Engineer: The target is a heavy metal-binding domain-containing protein from Neolewinella, possibly just one domain of it: MLTTTVDQLTTHHITQYLGVVSGSSIIGGEERGLLAAALGAAADGIPAPYERLEREARLRAMDHMRQQAELVGGQAIVGLQIKHELLDASRQITLVLALGTAVKLQGW

The starting antibody Fv, heavy chain (HC) and light chain (LC), each numbered sequentially: VH: QVQLQQSGAELVKPGASVKLSCKASGYIFIFSEMYWVKQRPGQGLEWIGEIRPQNGYTNFNEKFKSKATLTVDKSSSTAYMQLSSLTSEDSAVYYCTRYNDSFYWGQGTLVTVSA VL: DIQMTQSPASLSVSVGETVTITCRASENDDLFIAWYQQKQGKSPQLLVYADSNLADGVPSRFSGSGSGTQYSLKINSLQSEDFGSYYCQHYFKRPRTFGGGTKLEIK

Modelled complex:
């Protein structure tokens, strides 16, 4: 599904705005977070896979958002925003939130 | 501590249906997908499909799309998989597994389809 | 659909040896790979996720690596408790397919 950070498309005409769609994922766990494990590896002089762990969480949040868009009949998502929010500092849980507006396109 | 407690073994007849349960605890149920996996005796692992508890949206391996139905009860943090039109090919251990940056597995439920 | 071709299908090795199990993905996409150990009669146990991150409590003799279409699980200095079956999985794209498995037997 086409997904953009811009709120208009120059290549397609938006025929309907279907509303806000969102997806979320969580980084971290009950005992210790993925980020803590990745940072530990970096402290030992080995490049941490931190960027891959964050990338996976971000892509999962976006995937969730796209599935919600499909449920409401969306053909594209405009106005994408990605947010990272600390949900629980003591358990090292970070919420990754994807937001956008689902739309229908002409001739699509 | 994440725990996935699956329902007990099932002995069922061909053509019947069975509904398996997976009760979750130790994490925020609505933020994690629940996956279901099949393993026939002495065989490998097959991904059946997934459900997102927040909105009930499902995705399936095409092989299982007409076989399995996935649901959740958010109030009890329990996921369900119904298997329909059972045949001997459906005799397997079925696992639920939860993904959130790591994978946690239930203990498995043995389903035996016998005439 | 992305298929995971896992090799070898079986392997018989001695305690103390180093073992490498490989998985090849049928497409060159940004995959996220998990590795599991399954002992007979038990559910799978996560060893590695997101290609190279060790799961909590997994000994440092296990390591995952790879990129593109090629991924590996390495077991240094094999111990007697390491026997069992090993599976790879790609778990971002759907269907989230597993490799065919590797049965590791101790000589």
């Amino acid at each position: 599904m086409l997904t953009t950070t811009v709120d208009q498309l120059t290549t397609h005409h938006i025929t309907q705005y279907l509303g806000v769609v969102s997806g979320s994922s969580i980084i971290g766990g009950e005992e210790r977070g993925l980020l803590a494990a990745a940072l530990g590896a970096a402290a030992d002089g080995i490049p941490a896979p931190y960027e891959r762990l964050e990338r996976e969480a971000r892509l999962r949040a976006m995937d969730h958002m796209r599935q919600q868009a499909e449920l409401v009949g969306g053909q594209a998502i405009v106005g994408l925003q990605i947010k990272h929010e600390l949900l629980d500092a003591s358990r090292q849980i970070t919420l990754v939130l994807a937001l956008g507006t689902a739309v229908k396109l002409q001739g699509w | 501590q994440v725990q996935l407690q699956q329902s007990g073994a099932e002995l069922v007849k061909p053509g019947a249906s069975v509904k398996l349960s997976c009760k979750a605890s130790g994490y925020i149920f609505i933020f994690s997908e629940m996956y279901w996996v099949k393993q026939r005796p002495g065989q490998g692992l097959e991904w059946i499909g997934e459900i997102r508890p927040q909105n009930g949206y499902t995705n399936f391996n095409e092989k299982f799309k007409s076989k399995a139905t996935l649901t959740v009860d958010k109030s009890s943090s329990t996921a369900y998989m119904q298997l329909s039109s059972l045949t001997s090919e459906d005799s397997a251990v079925y696992y639920c597994t939860r993904y959130n940056d790591s994978f946690y597995w239930g203990q498995g439920t043995l389903v035996t389809v016998s005439a | 659909d992305i298929q995971m071709t896992q090799s070898p299908a079986s392997l018989s090795v001695s305690v103390g040896e180093t073992v490498t199990i490989t998985c090849r993905a049928s497409e060159n996409d940004d995959l996220f790979i998990a590795w599991y150990q399954q002992k007979q009669g038990k559910s799978p146990q996560l060893l590695v996720y997101a290609d190279s991150n060790l799961a909590d409590g997994v000994p440092s003799r296990f390591s995952g690596s790879g990129s593109g279409t090629q991924y590996s699980l390495k077991i240094n200095s094999l111990q007697s408790e390491d026997f069992g079956s090993y599976y790879c999985q790609h778990y971002f794209k759907r269907p989230r397919t597993f490799g065919g498995g590797t049965k590791l037997e101790i000589k």

How does it sit?

Analyst: Mostly along a target helix. The LC covers target Arg52 through Asp63, while the HC spans Glu56 to Leu71 and reaches Ile26 on a strand. All structures and binding effects here are computed, not measured.

Engineer: Take HC arginine 52 to aspartate with LC phenylalanine 32 to serine. The arginine pairs with target Asp63; the phenylalanine lies against target Arg52, Arg55, Glu56 and Leu59. Keep, cut, or indifferent?

Analyst: Cut; predicted binding worsens sharply, with no reliable placement. Charge repulsion and lost aromatic packing could each contribute.

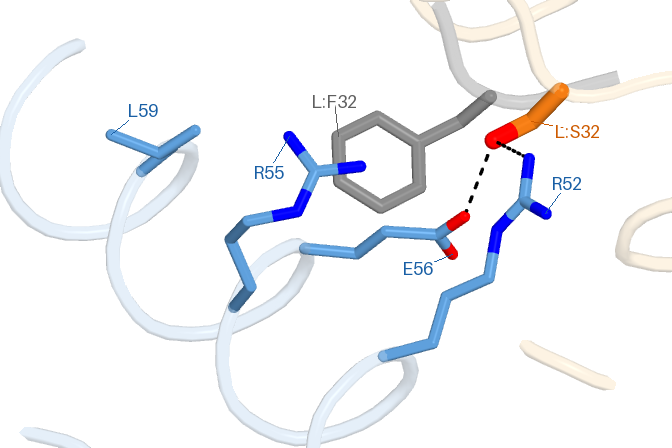
LC phenylalanine 32 to serine near target Arg52, Arg55, Glu56 and Leu59, with the old side chain gray, the new orange and the target blue. Dashes in these pictures mark polar contacts in a single prediction; only those that persist from model to model count as bonds in the text.

Engineer: HC arginine 52 to tyrosine? The arginine also touches target His64 and Gln67. Good or bad?

Analyst: Good, as modelled; this becomes the working design. Tyrosine packs against and hydrogen-bonds to target His64, and HC Asn55 gains target Gln67 and Leu71. That apparently outweighs the lost salt bridge.

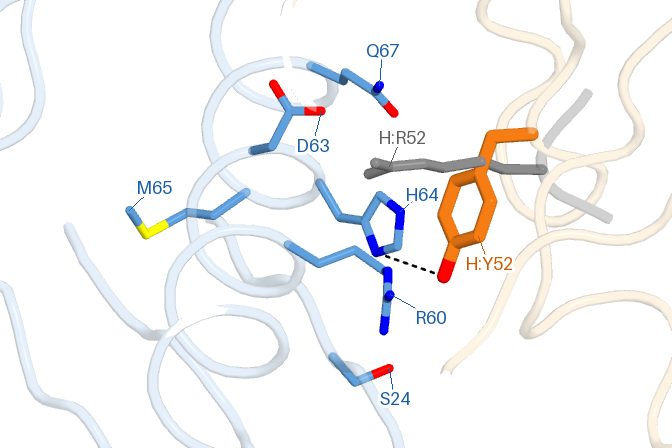
HC arginine 52 to tyrosine near target Asp63, His64 and Gln67.

Engineer: LC phenylalanine 92, resting on target Leu59, to leucine. Does that variant bind less well?

Analyst: No, about as well in the prediction, so phenylalanine stays. Leucine still reaches target Leu59, suggesting the ring is dispensable.

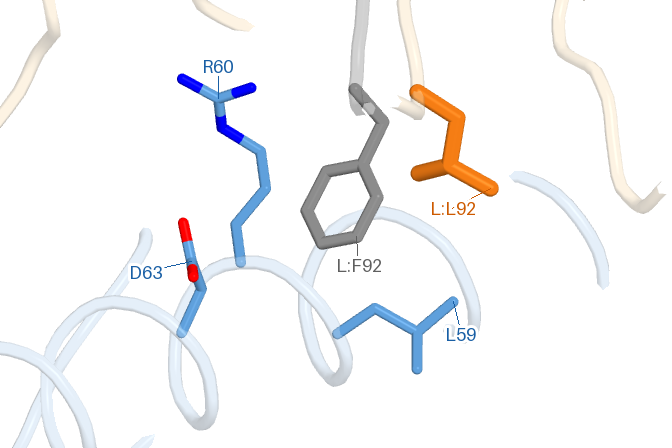
LC phenylalanine 92 to leucine near target Leu59, Arg60 and Asp63.

Engineer: Give me a call on HC glutamate 33 to leucine with HC serine 102 to histidine. They hydrogen-bond to target His64 and Glu31, respectively, with the glutamate near target Asp63.

Analyst: Indifferent; predicted binding is flat, and neither carries forward. The antibody shifts, leucine meeting target Arg60 and histidine target Leu34. New packing may offset lost hydrogen bonds.

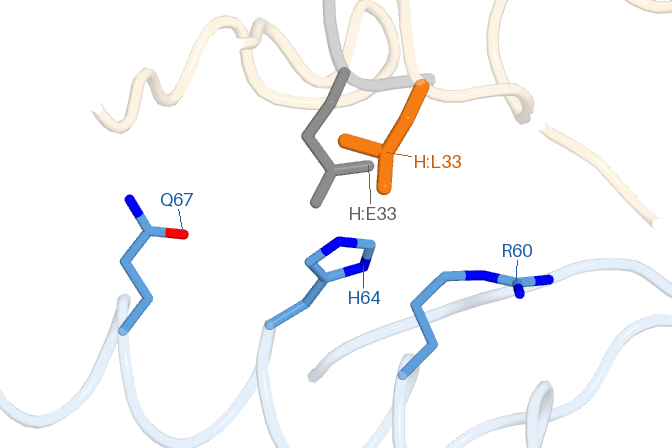
HC glutamate 33 to leucine near target Arg60, His64 and Gln67.

Engineer: Good or bad: HC aspartate 101 to glutamate? The aspartate bonds to target Gly28's backbone, near the like-charged Glu30.

Analyst: Neither, by the prediction, so aspartate stays. Glutamate retains the bond and adds contact with target Ile27, seemingly worth little.

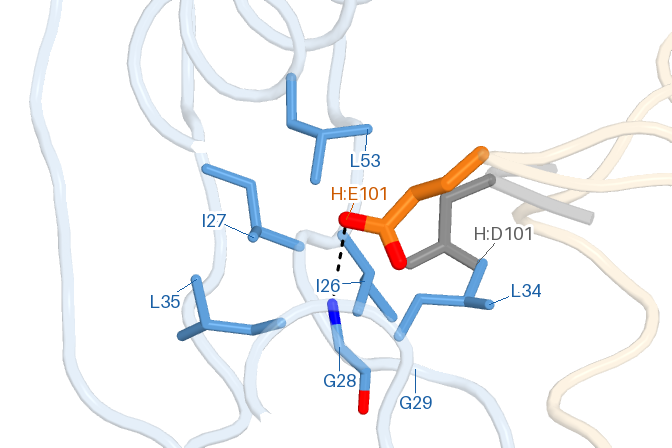
HC aspartate 101 to glutamate near target Ile27 and Gly28.

Engineer: HC tyrosine 52 to aspartate, LC phenylalanine 32 to aspartate and LC tyrosine 91 to lysine? Those rings touch target His64, the Arg52–Leu59 stretch and Glu56, respectively. Does binding weaken?

Analyst: Yes, predicted binding is far weaker, without a dependable pose. Replacing three packed rings with charges probably costs too much, though none is singled out.

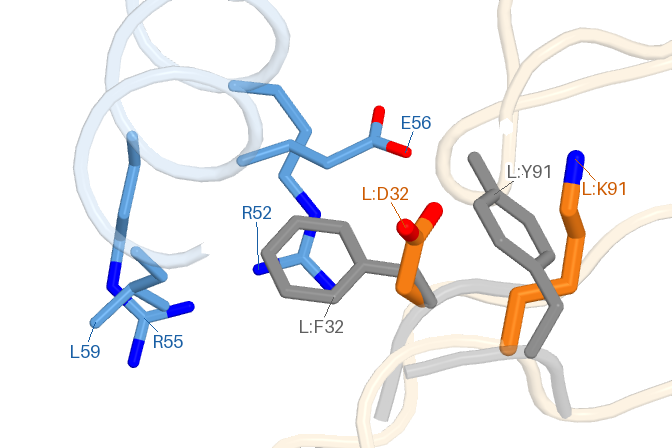
LC phenylalanine 32 to aspartate and tyrosine 91 to lysine, overlaid on the earlier pose near target Arg52, Glu56 and Leu59.

Engineer: HC asparagine 100 to glutamine with LC phenylalanine 92 to arginine? The asparagine's backbone bonds to target Arg60; the phenylalanine touches target Leu59. Keep or cut?

Analyst: Keep both; modelled binding improves. In a shifted pose, glutamine reaches the target backbone at Ile26 and Gly28, while arginine preserves the Leu59 contact. HC Ile28 and HC Phe31 gain target Ile93 and Leu95. A broader grip on the strands may explain it.

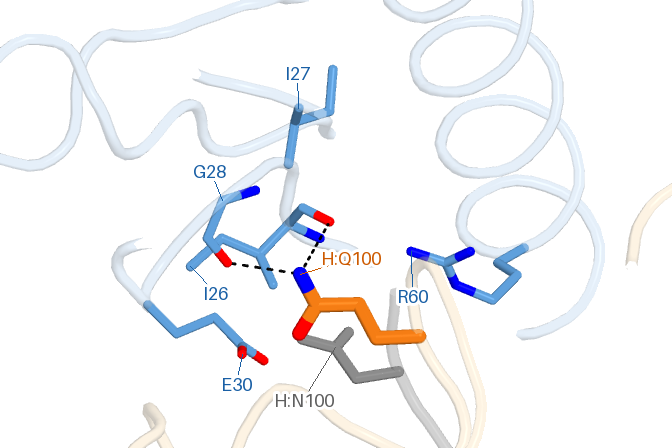
HC asparagine 100 to glutamine near target Ile26, Gly28 and Arg60.

Engineer: On the HC, glutamate 33 to aspartate, tyrosine 57 to aspartate and aspartate 101 to serine? They currently contact target His64, the Gln67/Gln68/Leu71 patch and Leu53, respectively. Good or bad?

Analyst: Good, by prediction; all three join the working design. The pose moves again. HC Asp33 adds a salt bridge to target Arg60, HC Asp57 bonds to target Gln68, and HC Ser101 to target Gly28 and Glu31. Better charge matching is plausible, but the credit can't be divided.

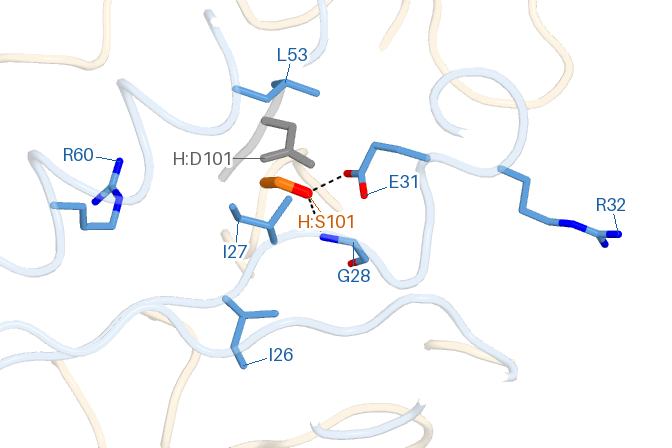
HC aspartate 101 to serine near target Gly28, Glu31 and Leu53.

Engineer: HC phenylalanine 31 to isoleucine with LC leucine 31 to phenylalanine? The first sits on target Ile26 and Leu95; the second's backbone bonds to target Arg52. Does this bind less well?

Analyst: Yes, much less well as computed, and its placement is uncertain. Both remain hydrophobic, so shape may matter at either site.

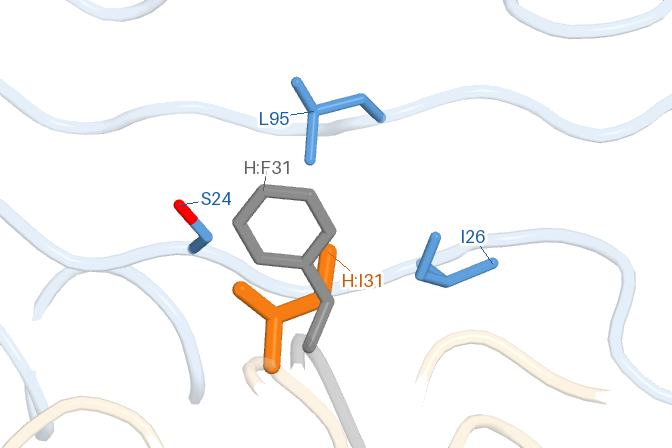
HC phenylalanine 31 to isoleucine near target Ser24, Ile26 and Leu95.

Engineer: Your call on HC aspartate 33 to leucine, replacing the partner of target Arg60 and His64?

Analyst: Cut; predicted binding falls steeply, and no convincing pose emerges. Leucine can make neither polar bond. It is tolerated in the earlier paired variant, so the dependence probably arises with the newer pose and its salt bridge.

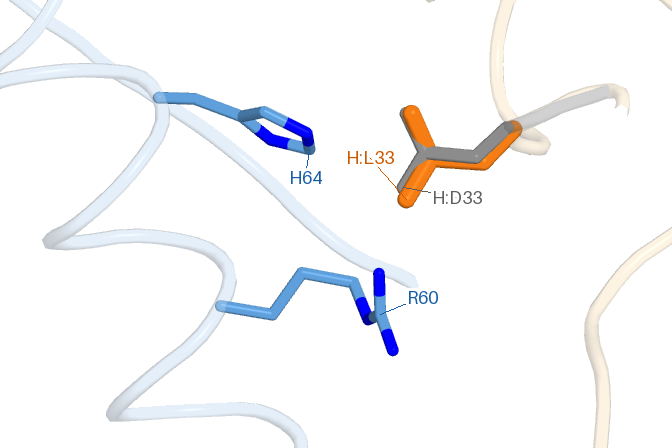
HC aspartate 33 to leucine, overlaid on the earlier pose near target Arg60 and His64.

Engineer: LC aspartate 51 forms a salt bridge with target Arg52. Is the mutation to valine good or bad?

Analyst: Bad for predicted binding; aspartate stays. Valine only grazes that arginine, and LC Asp30 and LC Leu31 lose their bonds to it too. The aspartate likely holds it in place for its neighbors.

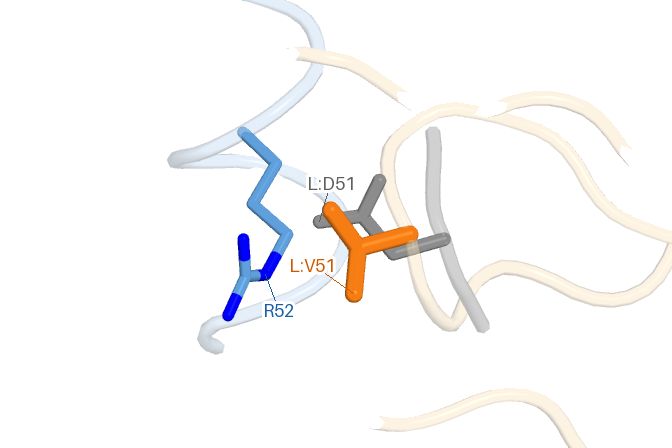
LC aspartate 51 to valine near target Arg52.

Engineer: HC glutamine 100 to glycine, LC aspartate 51 to isoleucine and LC arginine 96 to threonine? Glutamine contacts target Ile26 and Gly28, aspartate pairs with target Arg52, and arginine lies near target Arg60. Weaker?

Analyst: Yes, far weaker in the prediction, with no trustworthy pose. Losing the salt bridge probably contributes, as with valine, and glycine may loosen the HC loop.

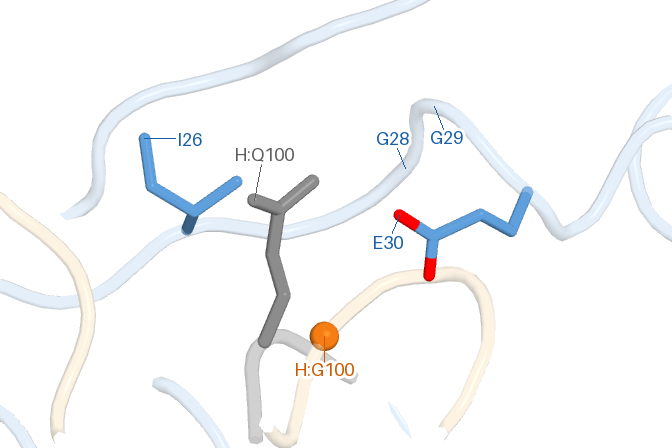
HC glutamine 100 to glycine, overlaid on the earlier pose near target Ile26 and Gly28.

Engineer: HC tyrosine 99 to phenylalanine with LC aspartate 30 to phenylalanine? Tyrosine bonds to target Glu56 and leans on Arg60; aspartate bridges target Arg52 and Arg55. Keep or cut?

Analyst: Cut; modelled binding is much worse and the pose unresolved. Both mutations remove polar partners of charged target residues, and either could be responsible.

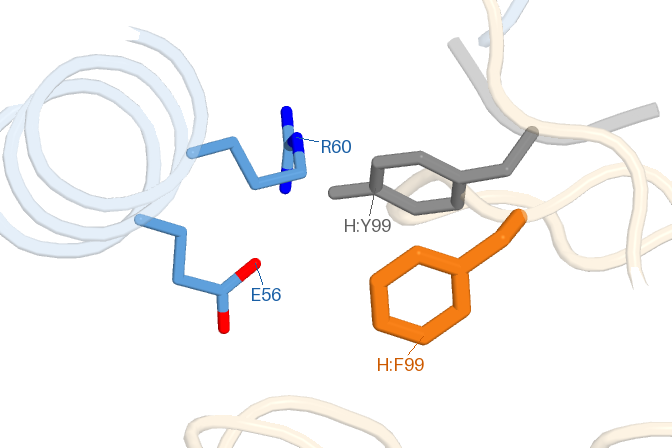
HC tyrosine 99 to phenylalanine near target Glu56 and Arg60.

Engineer: Good or bad: HC asparagine 55 to threonine with HC aspartate 57 to tyrosine? Asparagine skims target Gln68; aspartate bonds to it and touches Gln67.

Analyst: Neither, as predicted; the working design stands. Threonine makes little contact, while tyrosine covers target Gln67, Glu70 and Leu71. Contacts lost at target Ser24 and Leu95 may cancel that gain.

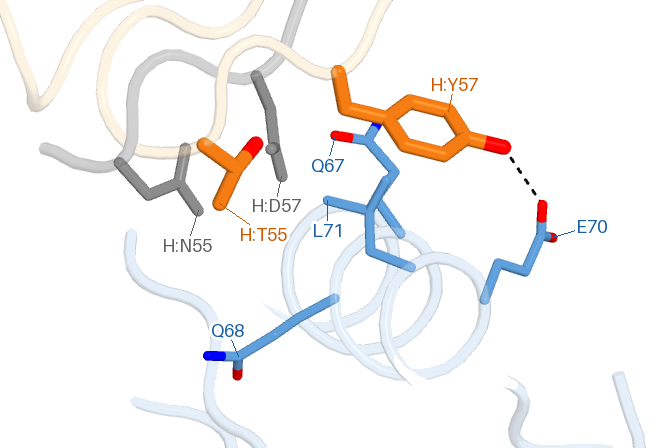
HC aspartate 57 to tyrosine and asparagine 55 to threonine near target Gln67, Gln68, Glu70 and Leu71.

Engineer: HC tyrosine 99 to arginine with LC asparagine 53 to isoleucine? Tyrosine contacts target Glu56 and Arg60; asparagine brushes target Leu34, Pro49 and Leu53. Does this bind less well?

Analyst: No, it is predicted to bind better, and both carry forward. Arginine forms a salt bridge with target Glu56, despite Arg60 nearby, and isoleucine settles against those three nonpolar residues. Either match could supply the gain.

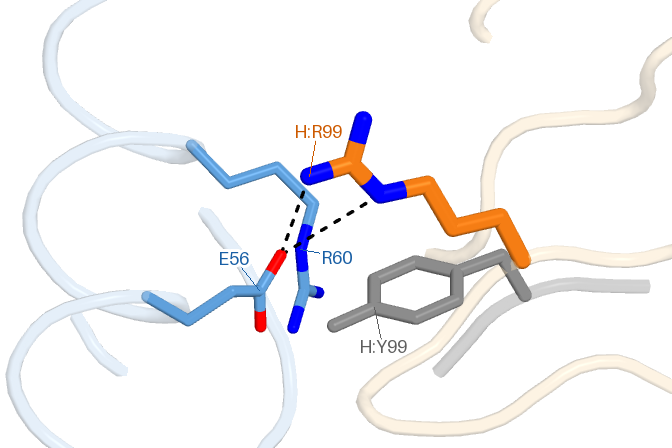
HC tyrosine 99 to arginine near target Glu56 and Arg60.

Engineer: Your call on HC arginine 99 to serine, HC serine 102 to aspartate and LC phenylalanine 32 to tyrosine? They engage target Glu56 and Arg60, Glu30, and the Arg52/Glu56/Leu59 patch, respectively.

Analyst: Cut; predicted binding drops heavily. Serine loses the salt bridge, aspartate crowds the like-charged target Glu30, and tyrosine gains target Arg52's backbone but leaves Leu59. HC Arg98 also loses its bridge to target Glu30. Poorer charge pairing seems a likely cause.

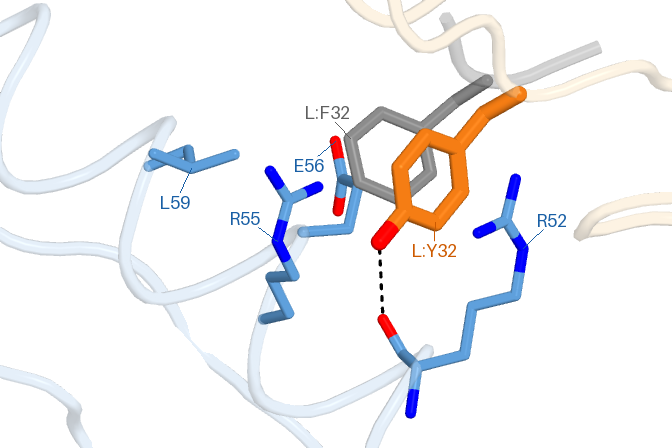
LC phenylalanine 32 to tyrosine near target Arg52, Glu56 and Leu59.

Engineer: Which design comes out best overall?

Analyst: The one carrying HC Asp33, Tyr52, Asp57, Arg99, Gln100 and Ser101, with LC Ile53 and Arg92. Its interface is confidently modelled, and predicted binding is far better than at the start.

Its sequence: VH: QVQLQQSGAELVKPGASVKLSCKASGYIFIFSDMYWVKQRPGQGLEWIGEIYPQNGDTNFNEKFKSKATLTVDKSSSTAYMQLSSLTSEDSAVYYCTRRQSSFYWGQGTLVTVSA VL: DIQMTQSPASLSVSVGETVTITCRASENDDLFIAWYQQKQGKSPQLLVYADSILADGVPSRFSGSGSGTQYSLKINSLQSEDFGSYYCQHYRKRPRTFGGGTKLEIK

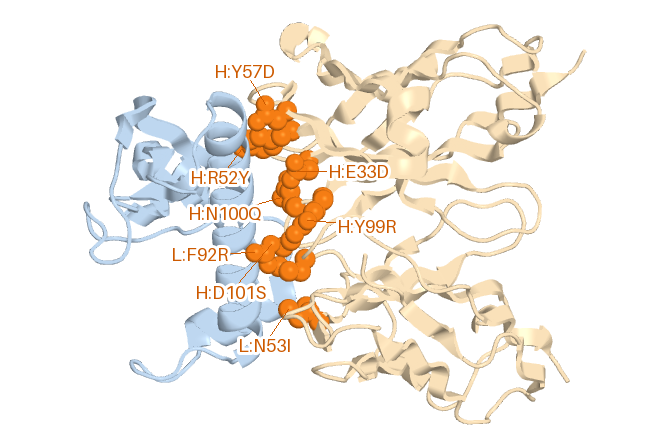
The final complex, target pale blue and binder pale orange, with side chains that differ from the start as orange spheres.

Engineer: What does this target want from a binder?

Analyst: The predictions favor matched charges along its helix: acids at LC 30 and 51 for target Arg52 and Arg55, arginine at HC 99 for target Glu56, and aspartate at HC 33 by target Arg60 and His64. They also favor tyrosine at HC 52 against target His64, phenylalanines at HC 31 on the strands and LC 32 on the helix, isoleucine at LC 53 by target Leu34, and neutral polar residues at HC 100 to 102 along the target's Ile26–Glu31 stretch. HC 57 and LC 92 look more permissive.

Many of these preferences come from combined mutations; single changes best support HC Tyr52, HC Asp33 and LC Asp51. The predictions argue against replacing those paired acids with hydrophobic residues, stripping out packed rings wholesale, or pressing an acid against target Glu30.